The target is an NlpC/P60 family protein from Alphaproteobacteria.

Target sequence: MSATLAIGPGDAKIATVAKSVWDQAKGKPCTWEGHTTNGFDCSGFTMYVLQQAYPSRGLTFMTANSIFSSPNFIAVTGTPEVGDLICFRKGPEIPYDHVGIVYDTTHWIGSQSSTGVALVSLDDFFWSKKPHFFIRLVKAIS

Starting minibinder sequence: SKRRERLRAKAFASTKAGLSGKFKLADKALKNGDLESAEILAAFILFVYTNYYEAIAENKRPLSKAEKKYKKEFAVRYGKLMKRIN

Modelled complex:
């Protein structure tokens, strides 16, 4: 008998796929299919990576707020692990309006309108001071 | 502004849809006798709900009519879920 939620540690494959997507985007000014043209918004990048990592899961594109509230994820209450997502509260109108992927023990990777896809230190002066939470893709829902 | 109103409405709709999905999974877990998954889902349901309304309060934004209505609906549905878990 399998559990309704299969939960495990952080999924390093997500970070590996994020690196591959980032490498492909770097060589192509705004030529990545629809979701990569200078406007890889934060959730577009994140969901594209998850779709590439797990194409059979049927994950659809979502906003950052939808990702946070989605039943595909659970809250991380301890130390975040590689492959977890980092979710930010930026402004008053949308509670969770930015998302990235924990890339390694010191960085997350995300798409910002100002930089495109870039690594950001977990101790970054600007981002680390914003209210933020970590979530984890469940291994399976059955 | 009109843009702000659209952004607020989309955020509320997506939060409510995500919570609905989590409630459905919690119900399924309980039907299958999987209390552990139901407890995990209930904790995350409350976390998502609480963080949504706390963000509004932190920004001193008044609740919309729909957001006020949903608080009442959530209390009922969450209460029923917790009675089934306990």
């Amino acid at each position: 008998m399998s559990a309704t939620l299969a939960i495990g540690p952080g999924d390093a494959k997500i970070a590996t796929v994020a690196k591959s997507v980032w490498d492909q985007a770097k060589g192509k000014p705004c030529t990545w299919e629809g979701h990569t043209t200078n406007g890889f918004d934060c959730s577009g990048f994140t969901m594209y990576v998850l779709q590439q990592a797990y194409p059979s899961r049927g994950l659809t594109f979502m906003t950052a707020n939808s990702i946070f509230s989605s039943p595909n994820f659970i809250a991380v209450t301890g130390t975040p692990e590689v492959g977890d997502l980092i979710c930010f509260r930026k402004g008053p109108e949308i509670p969770y309006d930015h998302v990235g992927i924990v890339y390694d023990t010191t960085h997350w990777i995300g798409s910002q309108s100002s930089t495109g896809v870039a690594l950001v230190s977990l101790d970054d002066f600007f981002w680390s001071k914003k209210p933020h939470f970590f979530i984890r893709l469940v291994k399976a829902i059955s | 502004s009109k843009r702000r109103e659209r952004l607020r409405a989309k955020a509320f709709a997506s939060t409510k849809a995500g919570l609905s999905g989590k409630f459905k999974l919690a119900d399924k877990a309980l039907k299958n006798g999987d209390l552990e998954s139901a407890e995990i889902l209930a904790a995350f349901i409350l976390f998502v709900y609480t963080n949504y309304y706390e963000a509004i309060a932190e920004n001193k934004r008044p609740l919309s009519k729909a957001e006020k209505k949903y608080k009442k609906e959530f209390a009922v549905r969450y209460g029923k879920l917790m009675k089934r878990i306990n």

All structures and outcomes described here are computed, not measured.

## Candidate 1

What does S14E, in the binder's first helix, do to binding?

Prediction: The swap is computed to be favorable and becomes the baseline. Glu14 gives up serine's contacts with target Ser66 and Ser69 but still hydrogen-bonds to Asn65. It also bonds to and rests against target Thr63, so its longer reach probably helps.

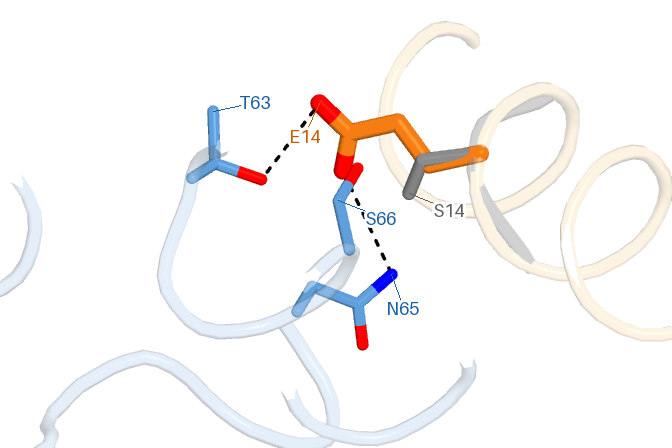
S14E beside target Thr63, Asn65 and Ser66, with the old side chain gray, the new one orange and target residues blue. Here and below, any dashes link polar atoms that lie close in one sampled model; the text counts only contacts that most of the models share.

## Candidate 2

How does K28E+F44Y, one swap in each of the first two helices, compare?

Prediction: It ranks worse. Glu28 loses lysine's hydrogen bond to the target's Ser142 backbone. Tyr44 gains one to the backbone of target Phe68 but leaves Phe73. Either swap could be responsible.

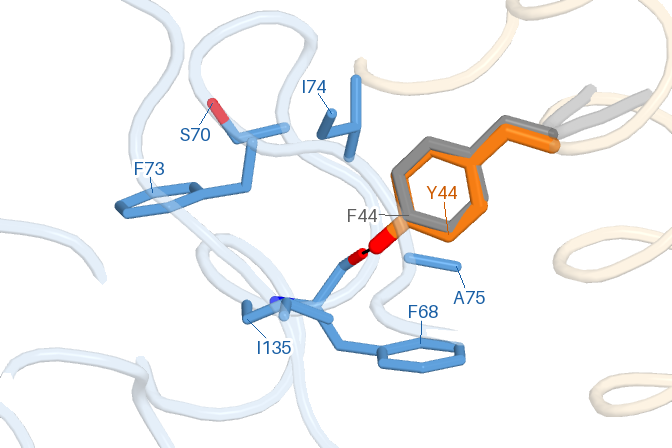
F44Y among target Phe68, Phe73, Ile74 and Ala75.

## Candidate 3

What happens when E14S+A55F restores serine and adds a ring to the second helix?

Prediction: The ranking is about level, and the baseline stays. Ser14 trades target Thr63 for its earlier partners, while Phe55 extends alanine's contact with target Pro95 to Arg89 and Pro92 through Ile94. That broader packing may offset losing glutamate.

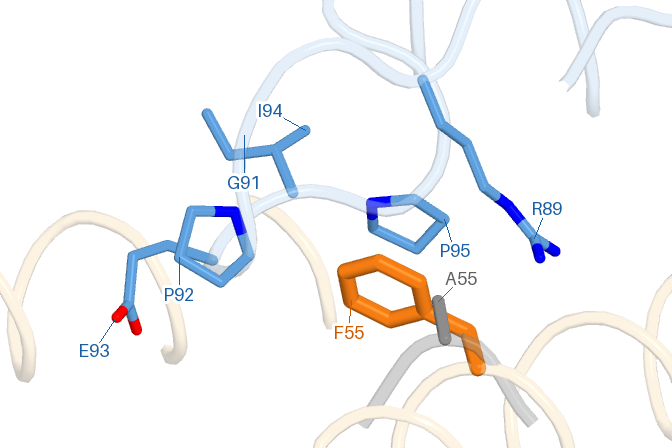
A55F beside target Arg89 and Gly91 through Pro95.

## Candidate 4

And E14T+A55W, at the same positions?

Prediction: This pair comes out behind. Trp55 covers the same target loop and hydrogen-bonds to its Pro92 backbone, but Thr14 merely touches target Ser66, without glutamate's bonds. Binder Ala11 and Thr15 also lose their bonds to target Asn65. Neither swap can be blamed alone.

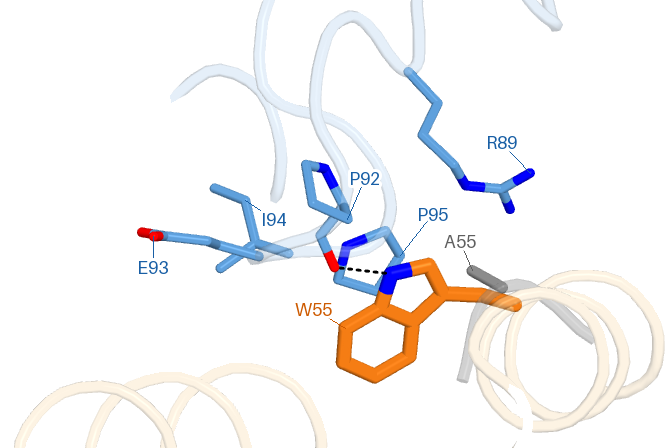
A55W beside target Arg89 and Pro92 through Pro95.

## Candidate 5

Where does T15Y+L41V land, with one side chain growing and another shrinking?

Prediction: It is predicted to impair binding. Thr15 hydrogen-bonds to target Asn65, which Tyr15 only grazes, while Val41 keeps leucine's contact with target Leu5. The missing bond is a plausible cause, though the swaps are not tested separately.

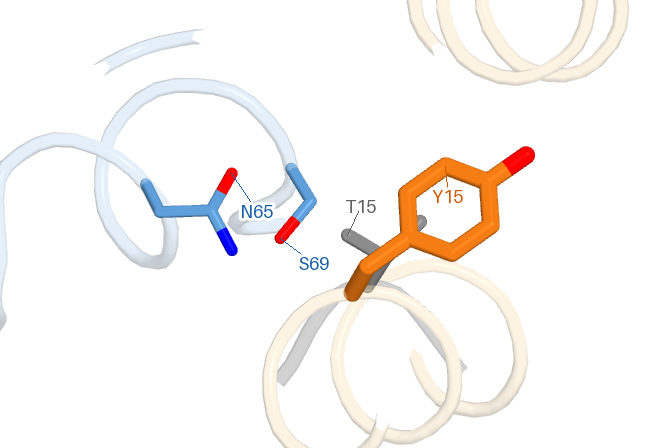
T15Y near target Asn65 and Ser69.

## Candidate 6

What follows from the more polar side chains of L25E+Y52H?

Prediction: The design ranks far worse. Leu25 lies against target Ile141, whereas Glu25 hardly reaches the target, and binder Lys28 and Ala29 lose contacts too. His52 stays on target Pro95 as tyrosine does. Either swap may be a poor match for these nonpolar partners.

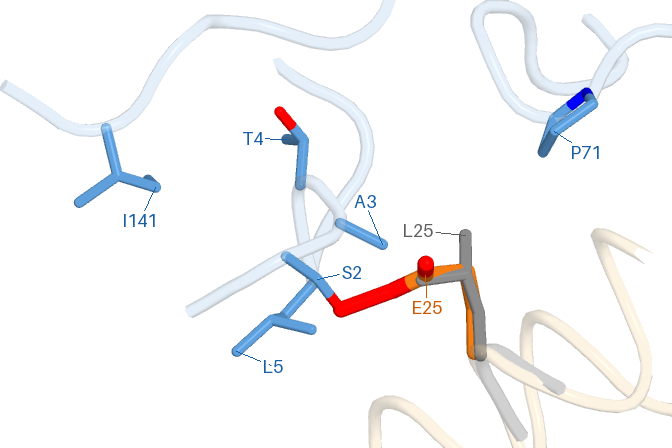
L25E with target Leu5, Pro71 and Ile141.

## Candidate 7

Does D34S, in the loop between the binding helices, matter?

Prediction: It is computed to be unfavorable. Asp34 hydrogen-bonds to the backbone of target Thr4, which serine only brushes. Binder Lys28 and Ala29 also let go of target Ser142 and Thr4, suggesting that aspartate anchors this end of the interface.

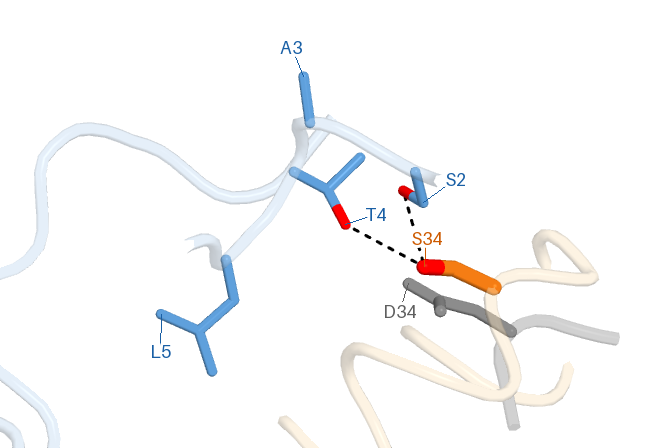
D34S beside target Ser2 through Leu5.

## Candidate 8

How does the second helix take S37M+E54D?

Prediction: The pair falls far behind the baseline. Met37 lies against target Leu5 and Ile7 but lacks serine's hydrogen bond to the Leu5 backbone. Binder position 54 has no lasting target contact either way, which points toward S37M without proving it.

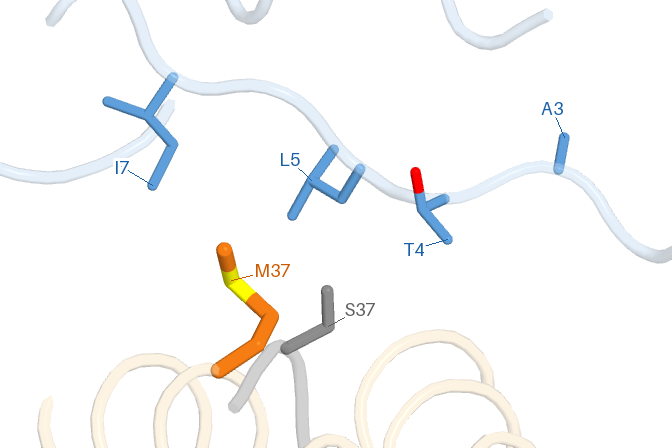
S37M next to target Leu5 and Ile7.

## Candidate 9

What about the added hydrophobic bulk of A11I+E58L?

Prediction: Computed binding is about unchanged, and neither swap is kept. Ile11 touches target Asn65 and Ile94 without alanine's backbone bond to Asn65, and Leu58 forfeits the salt bridge to target Arg89. New contacts from binder Phe44 and Asn59 may compensate.

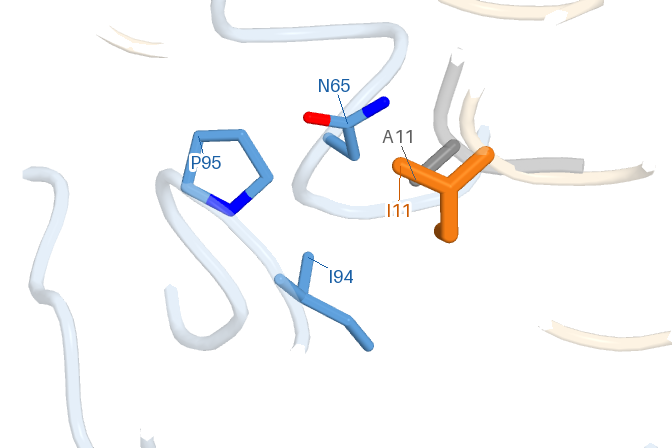
A11I with target Asn65, Ile94 and Pro95.

## Candidate 10

Which way does L25N+F44I move the ranking?

Prediction: It is essentially a tie, so the baseline stands. Asn25 preserves leucine's contact with target Ile141. Ile44 keeps target Ile74 but loses the ring's contacts with Phe73 and Ala75. The contacts do not clearly explain why this costs so little.

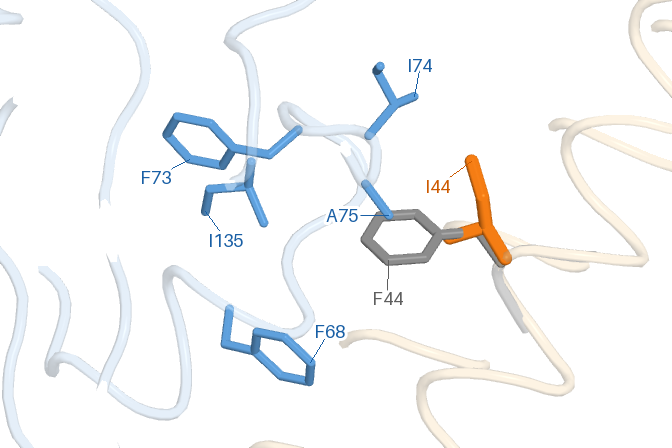
F44I among target Phe73, Ile74 and Ala75.

## Candidate 11

What comes of N51Q+Y52F, which lengthens an amide and removes a hydroxyl in the second helix?

Prediction: It is predicted to improve binding, and both swaps join the baseline. Gln51 retains asparagine's contact with target Phe68 and hydrogen bond to Tyr96 while leaving Phe133. Phe52 still sits on target Pro95. These similar contacts do not account for the gain or assign it to either swap.

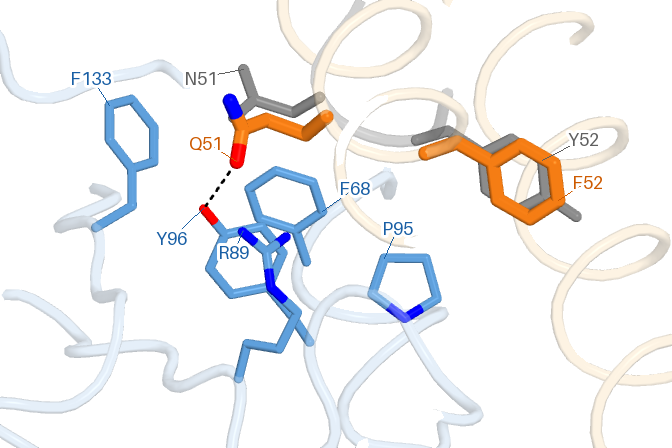
N51Q+Y52F with target Phe68, Pro95, Tyr96 and Phe133.

## Candidate 12

What if E14R reverses the charge at binder position 14?

Prediction: It ranks far worse. No reliable bound arrangement emerges to compare with glutamate's bonds to target Thr63 and Asn65. The site may prefer a hydrogen-bond acceptor to a long, positive donor, but that is only an inference.

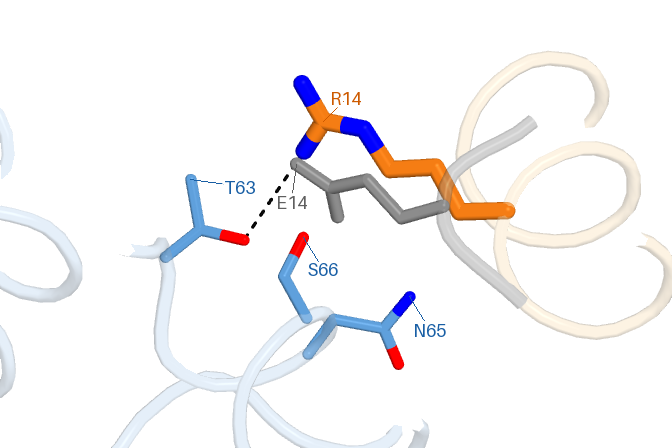
E14R near target Thr63, Asn65 and Ser66.

## Candidate 13

How does an uncharged ring fare there, in E14Y?

Prediction: The swap is computed to be strongly unfavorable. The modelled placement is again too uncertain for reading contacts. Tyrosine may be too bulky and rigid to reproduce glutamate's hydrogen bonds.

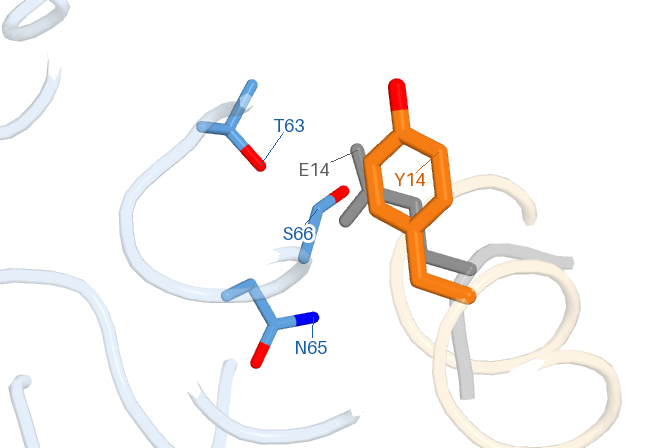
E14Y near target Thr63, Asn65 and Ser66.

## Candidate 14

What does R8H+F52L do opposite the target loop carrying Glu93 and Pro95?

Prediction: It comes out ahead, and both swaps are carried forward. His8 replaces arginine's salt bridge to target Glu93 with a hydrogen bond, and Leu52 remains against target Pro95. Binder Leu7 now meets target Glu93 and Ile94, while binder Asn59 shifts its bond from target Pro92 to Glu93. Together, the smaller side chains may let this loop settle closer.

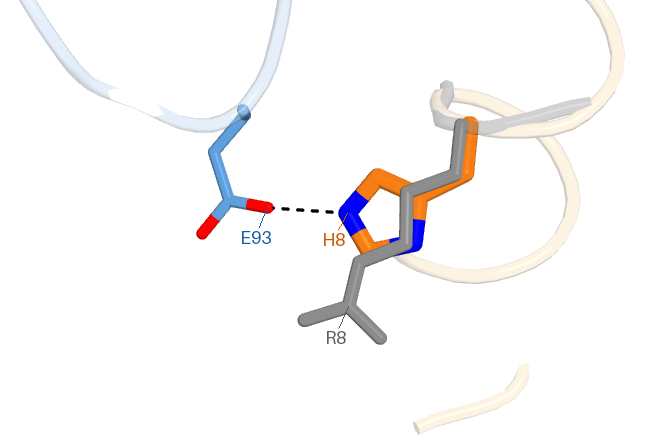
R8H beside target Glu93.

## Candidate 15

How does Q51I, exchanging an amide for a branched hydrocarbon, compare?

Prediction: Isoleucine ranks worse. It still lies against target Phe68 and Tyr96, but the hydrogen bonds that Gln51 makes in this baseline to target Arg89 and Tyr96 disappear. The position appears to benefit from a polar tip as well as packing.

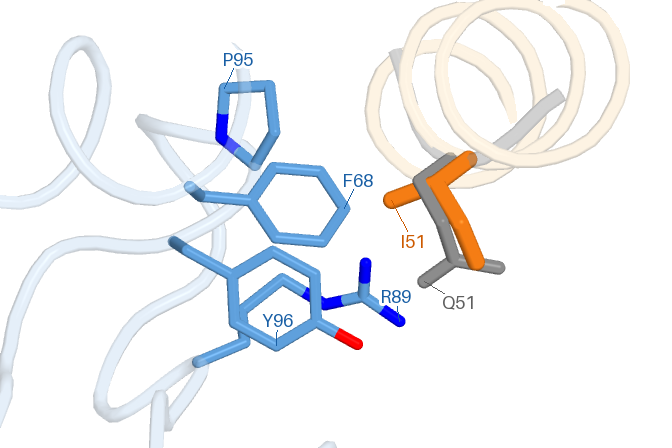
Q51I among target Phe68, Arg89 and Tyr96.

## Candidate 16

What is the effect of G21I+D34K, in the first helix and the following loop?

Prediction: It is predicted to impair binding severely. Like glycine, Ile21 scarcely meets the target. Lys34 loses aspartate's bond to the target's Thr4 backbone and most of its contact with Ala3. This agrees with D34S, although G21I may add to the cost.

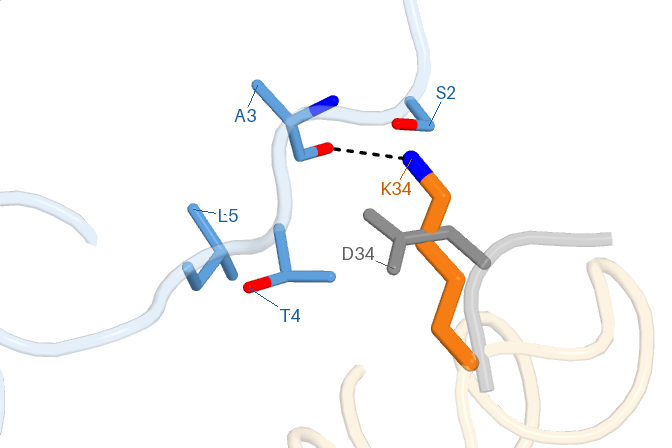
D34K beside target Ser2 through Leu5.

## Candidate 17

Where does A11L rank on its own?

Prediction: It comes out far behind. Leu11 touches target Asn65, Ile94 and Pro95 but loses alanine's backbone bond to Asn65, and distant binder Asp34 loses its bond to target Thr4. Since Ile11 also lacks the Asn65 bond in a candidate that ties, the cause may instead be leucine's shape shifting the whole binder.

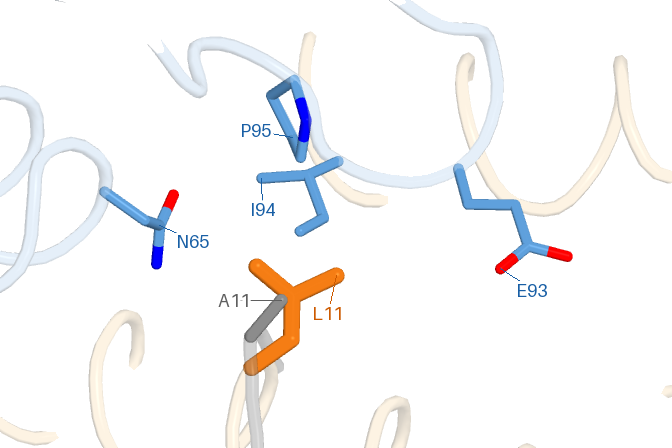
A11L with target Asn65, Ile94 and Pro95.

## The best design and what the target wants

The best design is candidate 14, which ranks far better than the start and differs from it by R8H+S14E+N51Q+Y52L.

Final sequence: SKRRERLHAKAFAETKAGLSGKFKLADKALKNGDLESAEILAAFILFVYTQLYEAIAENKRPLSKAEKKYKKEFAVRYGKLMKRIN

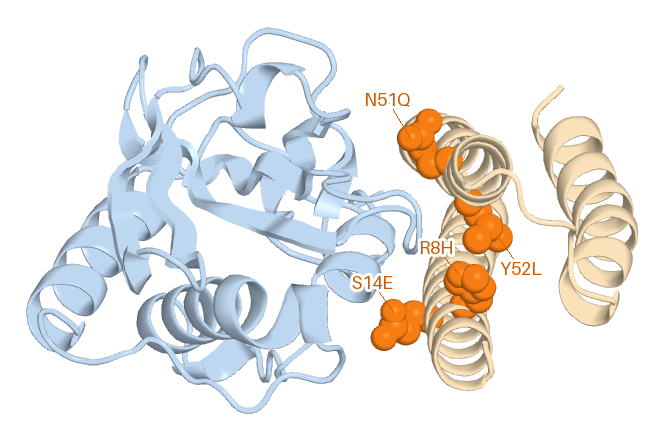
The final complex, with the target pale blue, the binder pale orange and side chains that differ from the start as orange spheres.

The predictions favor a hydrophobic center on the binder's second helix, where Phe44, Phe47 and Val48 together cover target Phe68, Ile74, Ala75, Phe133 and Ile135. On either side, binder Leu41 meets target Leu5, and binder Leu52 meets target Pro95.

Around that center, they favor well-placed hydrogen bonds: Glu14 to target Thr63 and Asn65, Asp34 to the target's Thr4 backbone, and Gln51 to target Arg89 and Tyr96. Single swaps support each of these. Evidence for small hydroxyl side chains at binder positions 15 and 37, histidine at 8 and leucine at 52 is less direct, coming only from pairs.

The predictions disfavor arginine or tyrosine at binder position 14, leucine at 11, isoleucine at 51 and giving up Asp34. Binder positions 25, 44, 55 and 58 each accept a substitution in at least one pairing. Overall, extra packing bought at the price of hydrogen bonds tends at best to break even in predicted binding.